Antibody Fv designs against a Clostridium DUF3006 family protein

This site asked one antibody to satisfy several kinds of chemistry. The target, a DUF3006 family protein from Clostridium, presented acidic strand residues, a helix mixing basic and greasy side chains, and a hydrophobic loop with exposed backbone. All structures and binding effects here were computed, and none was tested experimentally.

Target sequence: MEFKLGSNNFIVDRIESNLVVLEDYNGDILNVSLKLFKGHINEGDIITLKGETYFKDSTLTKKRKDYINNLMKGMWIDE

Starting Fv: VH: EVQLVESGGGLVQPGGSLRLSCAASGFKIRDNLMSWVRQAPGKGLEWVSVIYPYGKIYYADSVKGRFTISRHNSKNTLYLQMNSLRAEDTAVYYCARLNQSNTVWGQGTTVTVSS VL: DIVMTQSPSFLSASVGDRVTITCRASQGIGNYLAWYQQKPGKAPKLLIYAASKLQSGVPSRFSGSGSGTEFTLTISSLQPEDFATYYCQQGLKKGRLTFGQGTKLEIK

Co-folded model of the target and the binder:
Amino acid sequence: MEFKLGSNNFIVDRIESNLVVLEDYNGDILNVSLKLFKGHINEGDIITLKGETYFKDSTLTKKRKDYINNLMKGMWIDE
Amino acid sequence: EVQLVESGGGLVQPGGSLRLSCAASGFKIRDNLMSWVRQAPGKGLEWVSVIYPYGKIYYADSVKGRFTISRHNSKNTLYLQMNSLRAEDTAVYYCARLNQSNTVWGQGTTVTVSS
Amino acid sequence: DIVMTQSPSFLSASVGDRVTITCRASQGIGNYLAWYQQKPGKAPKLLIYAASKLQSGVPSRFSGSGSGTEFTLTISSLQPEDFATYYCQQGLKKGRLTFGQGTKLEIK
Repeated sequence: MEFKLGSNNFIVDRIESNLVVLEDYNGDILNVSLKLFKGHINEGDIITLKGETYFKDSTLTKKRKDYINNLMKGMWIDE
Repeated sequence: EVQLVESGGGLVQPGGSLRLSCAASGFKIRDNLMSWVRQAPGKGLEWVSVIYPYGKIYYADSVKGRFTISRHNSKNTLYLQMNSLRAEDTAVYYCARLNQSNTVWGQGTTVTVSS
Repeated sequence: DIVMTQSPSFLSASVGDRVTITCRASQGIGNYLAWYQQKPGKAPKLLIYAASKLQSGVPSRFSGSGSGTEFTLTISSLQPEDFATYYCQQGLKKGRLTFGQGTKLEIK
């Protein structure tokens, strides 16, 4: 099963002083002002754009984390 | 549909550099564990490097400090920058997605390090 | 590093034979062990993961067993397409994979 994102979804690549570096659903990089984000965000979080405001998508963030952890089952150990 | 295609192999002198590319199709490399594995002529498989979806990177001791794995997610391409090449680096280099039950390998690209 | 030692290095057998290849780890690796088949000029193909789980599309004549330090790959009735080199691969330590030296299975 492949993990998929929609056109309103982004992955947090990194957080700089006043900017969040995002990767969009196609894998392209964009820089967004931190002021446009509501709530706390971390690297690797999935972001959903609603109107002009960026939010952490906790459901998709958990789904991606679970998908990635499942990749290592039975061939790799990561403690 | 799922495919990995390596390129960039060739003949290079000792001490030289070479950059390998691996184009992926049918899946997103950003969401998968991506590895380089090599095989010297007539020899077995040797793991070289891995990059994780979160960006964590590991290297075999034999290449640490000389090789750099990287990726360009929007081009869906994995790279291996090889510097300070030695004769013992001569091998077919495979790009691989080393998932649990869904492993995919490319066809390999040949690197020959010789005077 | 974890050293993976395969036995035998070479095996000569006839179509229809039952063959067994052994892989020994220098330290315990639980069930984090995979088996690959490789034919000349081709990339490796995954046969078995988690020591005993058959990869999708792999014939049921292939089976794996073992845990800890000793593992076996068994081909119950050898077919002409099974003549290849077989590798075990440990995955216990993240980012520090090792392969066995290989077992070349030849036609008798």

H: and L: mark the binder's heavy and light chains, and unprefixed residues belong to the target. Numbering runs sequentially along each chain. The starting design served as the first lead.

Mutant 1. The swaps were H:F27H, L:G91L and L:K94L. H:F27 had grazed E2, L:K94 had grazed W76, and L:G91 had hydrogen-bonded to I77, backbone to backbone. The mutant was flagged as probably binding more loosely than the current lead. Its placement was too uncertain to read contacts from. Leucine may have crowded the close approach that glycine allowed.

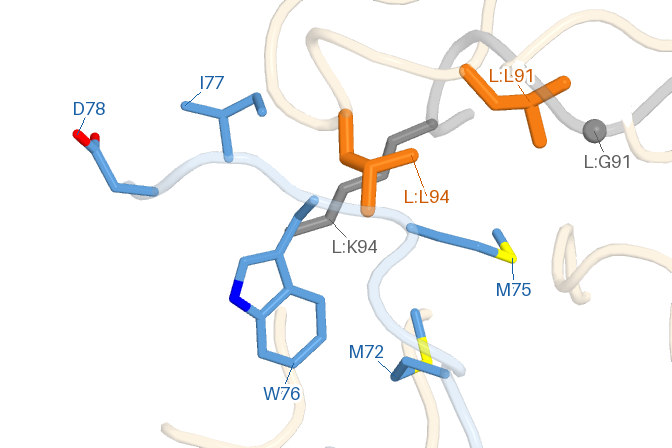
L:K94L and L:G91L near M75, W76 and I77, with old side chains gray, new ones orange and target residues blue. Throughout, dashed lines are the polar contacts of just the one model drawn; some don't hold up in repeat predictions, and the text doesn't count them.

Mutant 2. H:N99L changed a CDR-H3 residue resting against helix residue L71, while L:K94L again replaced the lysine at the edge of W76. What the pair did, in the model, was reduce binding. No dependable pose emerged. Extra hydrophobicity beside greasy target residues was apparently not enough.

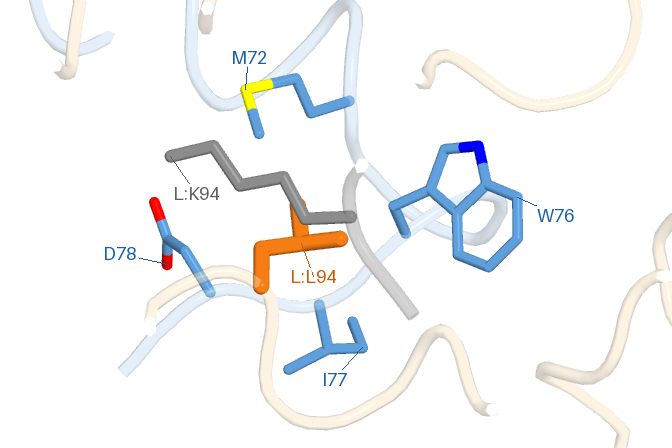
L:K94L beside M72, W76 and I77.

Mutant 3. H:D31V, H:Q100F and L:Y32A came together. H:D31 had formed a salt bridge with R64, H:Q100 had bonded to the backbone of L71 and K73, and L:Y32 had covered the loop from G74 to I77. Adding these swaps was expected to weaken binding. The complex was poorly defined, plausibly because a charge pair and a broad aromatic contact disappeared at once.

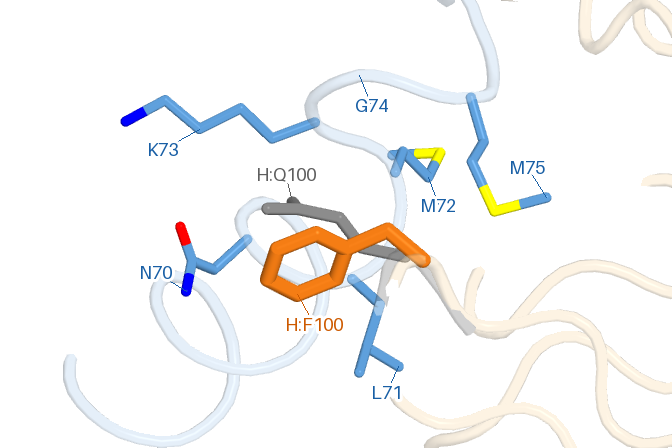
H:Q100F, overlaid on the earlier pose, near L71, K73 and G74.

Mutant 4. H:R30S was paired with L:N31D. The CDR-H1 arginine had lain against I11, formed a salt bridge with E23 and bonded to the backbone of D24, whereas L:N31 had only brushed G74. Predicted binding dropped. The model offered no reliable contacts, though serine was presumably too short to span the strand surface.

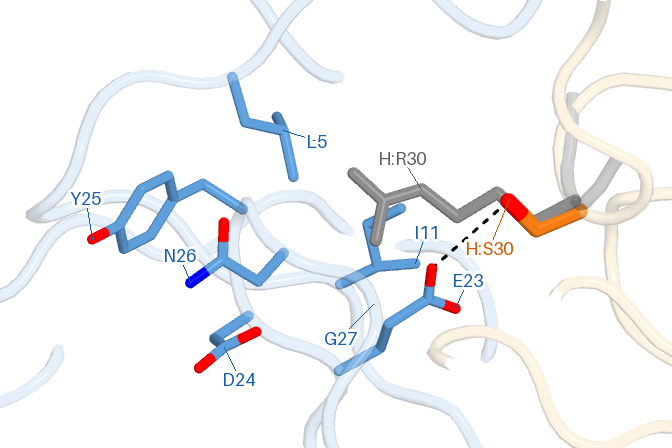
H:R30S near I11, E23 and D24.

Mutant 5. H:R30M, H:D31W and H:N99F replaced the partners of E23, R64 and L71, respectively. The computed effect on binding was unfavorable. The binder found no convincing position, and the larger nonpolar surface may have been a poor trade for the charge pairing.

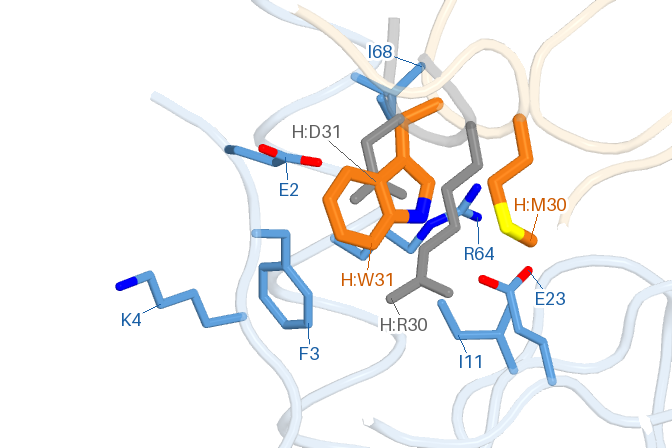
H:R30M and H:D31W near I11, E23 and R64.

Mutant 6. The swaps were H:L33Y, H:Q100A and L:K93Y. H:L33 had touched W76, H:Q100 had engaged L71 and K73, and L:K93 had skimmed I77. This mutant seemed, in prediction, to bind more strongly and became the current lead. H:Y33 reached I68 and M72, while H:A100 kept the backbone bond to L71 and settled against G74 and M75. L:Y93 made no lasting contact, and H:Y52 lost M72. Better coverage of the hydrophobic helix face was a plausible cause, although no swap was isolated.

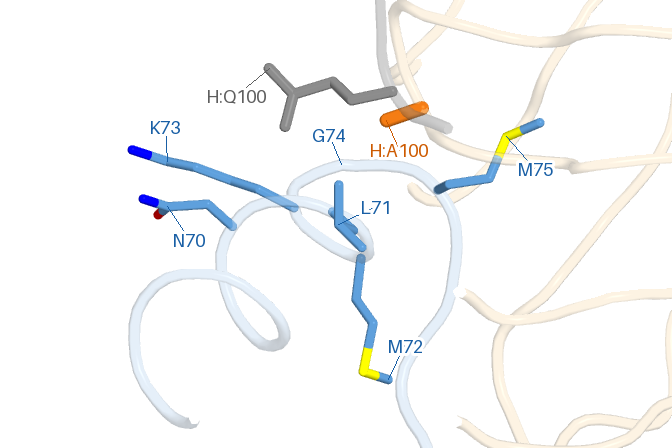
H:Q100A beside L71, G74 and M75.

Mutant 7. H:D31Y, H:Y33L and H:A100R altered the residues contacting F3 and R64, I68 and M72, and L71, G74 and M75, respectively. The mutant was flagged as probably far looser than the current lead. Its pose was unresolved. Losing the acid and the tyrosine ring, or forcing arginine into alanine's space, could each have contributed.

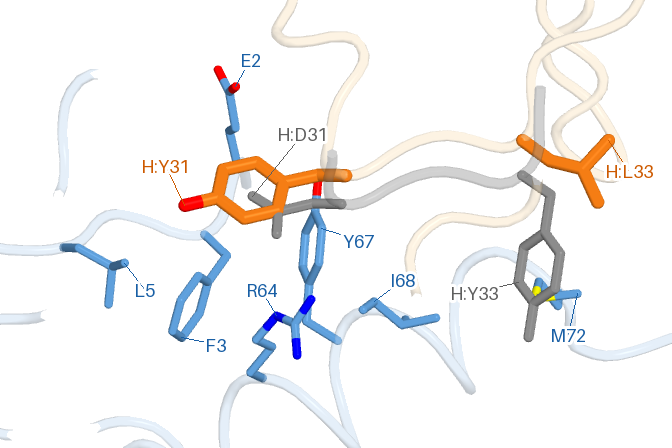
H:D31Y and H:Y33L near R64, I68 and M72.

Mutant 8. H:R30K accompanied H:N99T. The arginine had touched I11 and Y25, paired with E23 and bonded to the backbone of D24 and Y25, while H:N99 had rested on L71. What these swaps did was sharply reduce predicted binding. No trustworthy pose remained. Lysine kept the charge but lacked arginine's flat, branched hydrogen-bonding group, and threonine's β-branch may also have fitted badly.

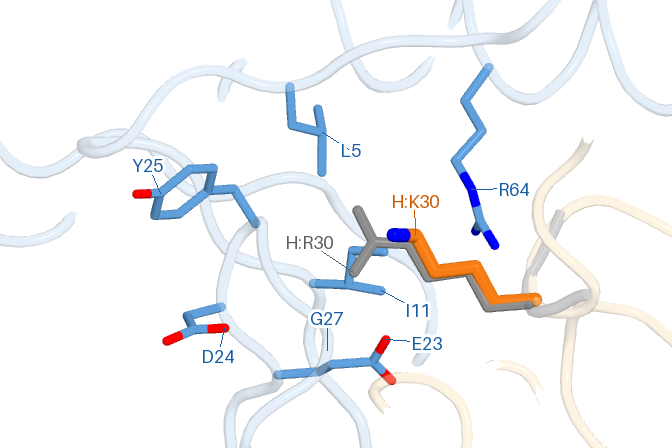
H:R30K, overlaid on the earlier pose, near I11, E23 and Y25.

Mutant 9. H:R30K, at the same strand contacts, was combined with H:P53F, where the CDR-H2 proline had sat against I68. Adding this pair was expected to make binding much weaker. The docking was uncertain. Phenylalanine might have crowded the helix, but the lysine was an equally possible cause.

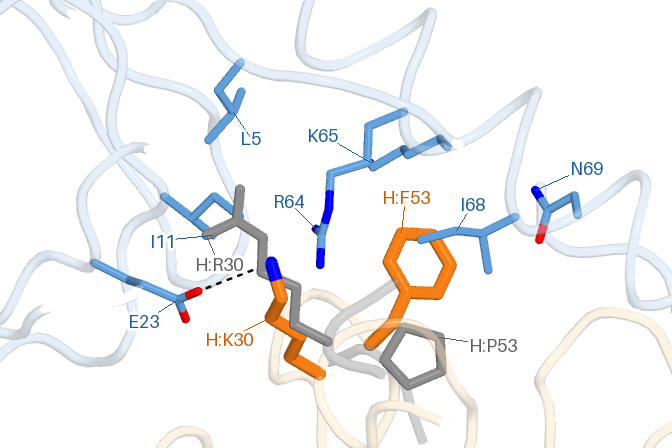
H:R30K and H:P53F near E23, R64 and I68.

Mutant 10. H:R30K again replaced the arginine facing I11 and E23, this time with L:Y93D at a position lacking persistent contact. Modelled binding fell steeply. No pose could be trusted. The repeated losses pointed toward H:R30K, though the new acid might also have been repelled by the target's acidic tail.

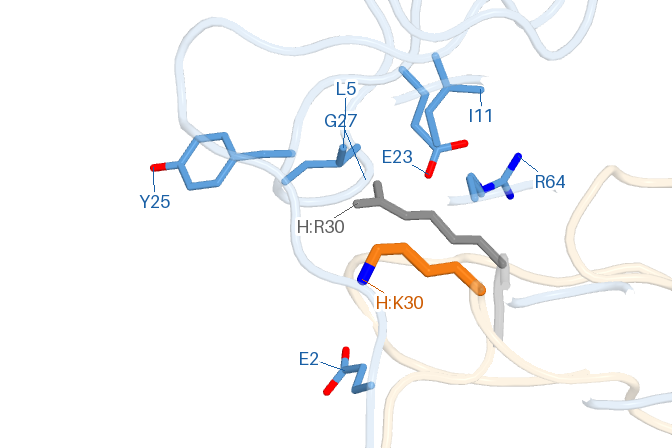
H:R30K, overlaid on the earlier pose, near E23, Y25 and R64.

Mutant 11. H:N32Q lengthened a residue that had just reached Y67 and L71, and L:I29N changed one with no regular target contact. The computed effect was favorable, making this the current lead. H:Q32 hydrogen-bonded to Y67 and L:N29 met I77. H:A100 also gained M72, and L:Y93 gained I77. Glutamine's extra methylene probably brought its amide within range, but either swap could have driven the gain.

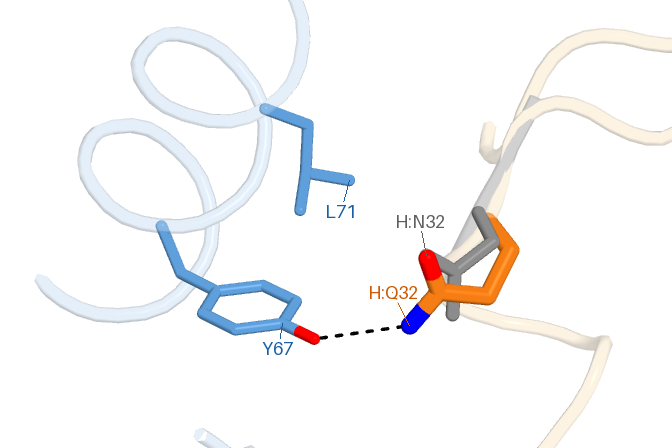
H:N32Q beside Y67 and L71.

Mutant 12. The swaps were H:Y33K, H:Y54F and L:L92R. H:Y33 had contacted I68, L71, M72 and W76, H:Y54 had touched G44 and I68, and L:L92 had lain against M72 and W76. The mutant appeared in the model to bind far less strongly than the current lead. It had no well-defined pose. Burying positive charges in the hydrophobic patch seemed a likelier cause than losing a hydroxyl.

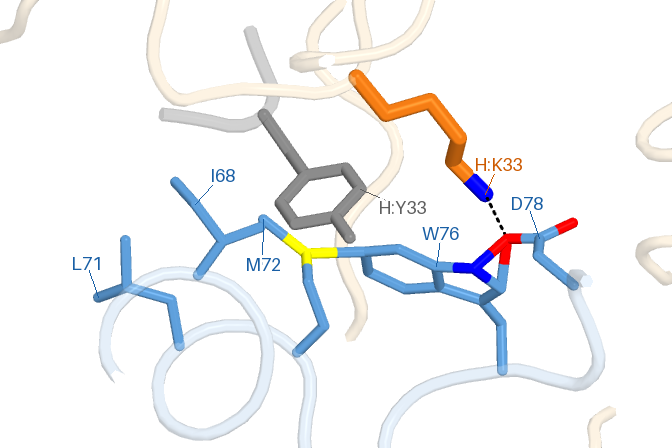
H:Y33K near I68, M72 and W76.

Mutant 13. H:F27W enlarged a residue with no consistent contact, and L:G30S added a side chain at the fringe of I77. The pair was flagged as probably much looser than the current lead. The placement was unreliable, and the sparse original contacts did not explain the loss.

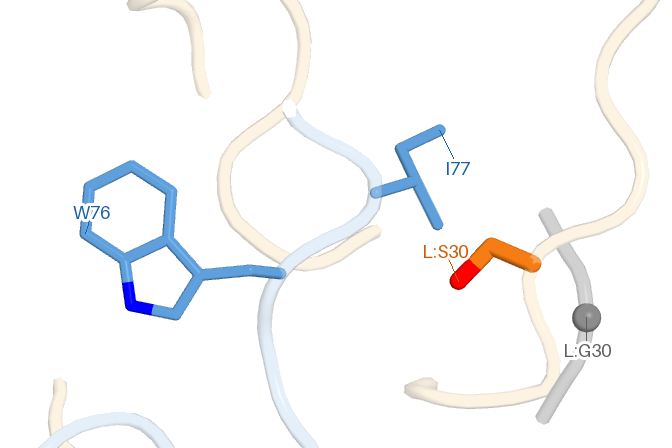
L:G30S, overlaid on the earlier pose, near W76 and I77.

Mutant 14. H:F27W, at the same noncontacting position, was joined by H:Y52E and L:L92I. H:Y52 had rested on W76, and L:L92 on M72 and W76. What the set did was boost predicted binding, and it became the current lead. L:I92 added M75 to its packing and formed backbone bonds with M75 and I77, while H:W27 only grazed E2 and H:E52 only grazed W76. Elsewhere, H:D31 gained Y67 and L:Q90 gained I77. H:R30 lost its E23 salt bridge and its bonds to D24 and R64, ending up near the like charge of R64. Closer pairing with the loop may have outweighed those losses.

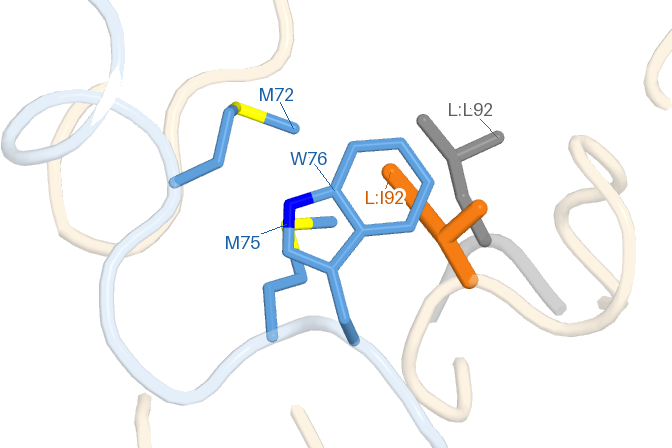
L:L92I beside M72, M75 and W76.

Mutant 15. H:T103S and L:G30S changed positions without sustained contacts, and L:I92L reverted the residue engaging M72, M75, W76 and I77. Adding these was expected to make binding no different, so the current lead stood. L:L92 lost its packing with M75 but kept the backbone bonds, L:S30 touched I77, H:S103 stayed clear, and L:K94 lost E79. Either leucine or isoleucine thus seemed acceptable. Since H:F27W and L:G30S had each now been tolerated, their effects apparently depended on context.

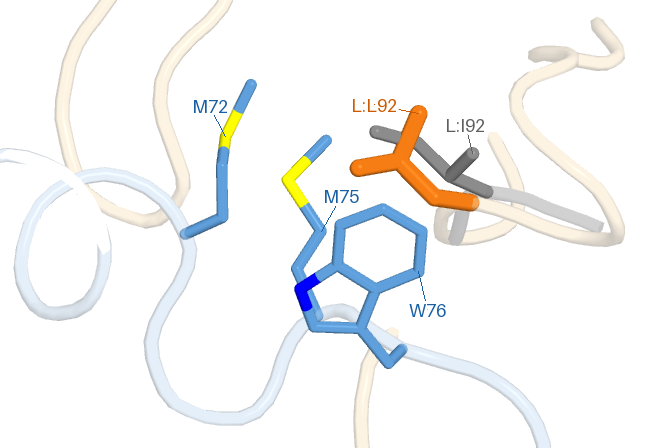
L:I92L beside M72, M75 and W76.

Mutant 16. H:P53D replaced the proline against I68, and L:L97V shortened a residue brushing M75. Predicted binding dropped sharply. H:D53 formed a salt bridge with R64, and L:V97 drew away from the target. H:R30 regained E23 and D24 but lost I11, and H:K28 lost its bond to E2. The new charge pairs apparently could not repay the lost packing or proline's rigidity.

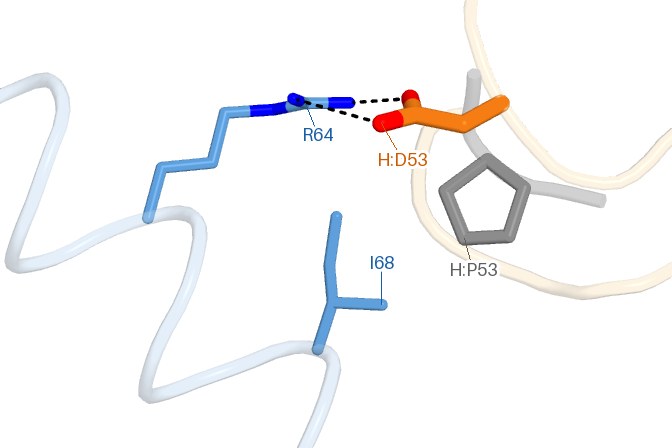
H:P53D beside R64 and I68.

The best design was mutant 14, carrying H:F27W, H:N32Q, H:L33Y, H:Y52E, H:Q100A, L:I29N, L:L92I and L:K93Y. It was predicted to bind far better than the start, with moderate confidence in its interface.

Final Fv: VH: EVQLVESGGGLVQPGGSLRLSCAASGWKIRDQYMSWVRQAPGKGLEWVSVIEPYGKIYYADSVKGRFTISRHNSKNTLYLQMNSLRAEDTAVYYCARLNASNTVWGQGTTVTVSS VL: DIVMTQSPSFLSASVGDRVTITCRASQGNGNYLAWYQQKPGKAPKLLIYAASKLQSGVPSRFSGSGSGTEFTLTISSLQPEDFATYYCQQGIYKGRLTFGQGTKLEIK

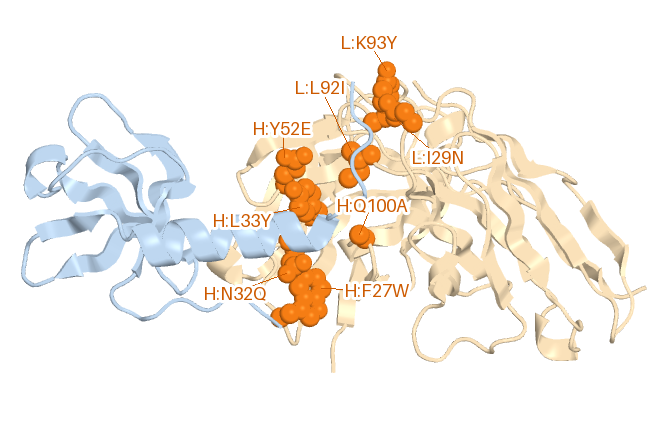
The final complex, with the target pale blue, the binder pale orange and side chains changed from the start as orange spheres.

The predictions favored covering the hydrophobic surface around I68, L71, M72, M75 and W76, using tyrosine at H:33, a small residue at H:100, compact proline at H:53, and leucine or isoleucine at L:92. Backbone bonds to L71, M75 and I77 accompanied that packing. Around it, the favored residues were aspartate at H:31 for R64, glutamine at H:32 for Y67, asparagine at H:99 beside L71, and arginine at H:30 across I11 and Y25. Framework residues H:N73 and H:S74 supplied polar contacts to E23 and D28.

The predictions disfavored charges within the hydrophobic patch, bulky replacements at H:100, and any tested substitute for H:R30, H:D31, H:P53 or H:N99, although every swap came with others. They favored close packing and backbone pairing over extra salt bridges.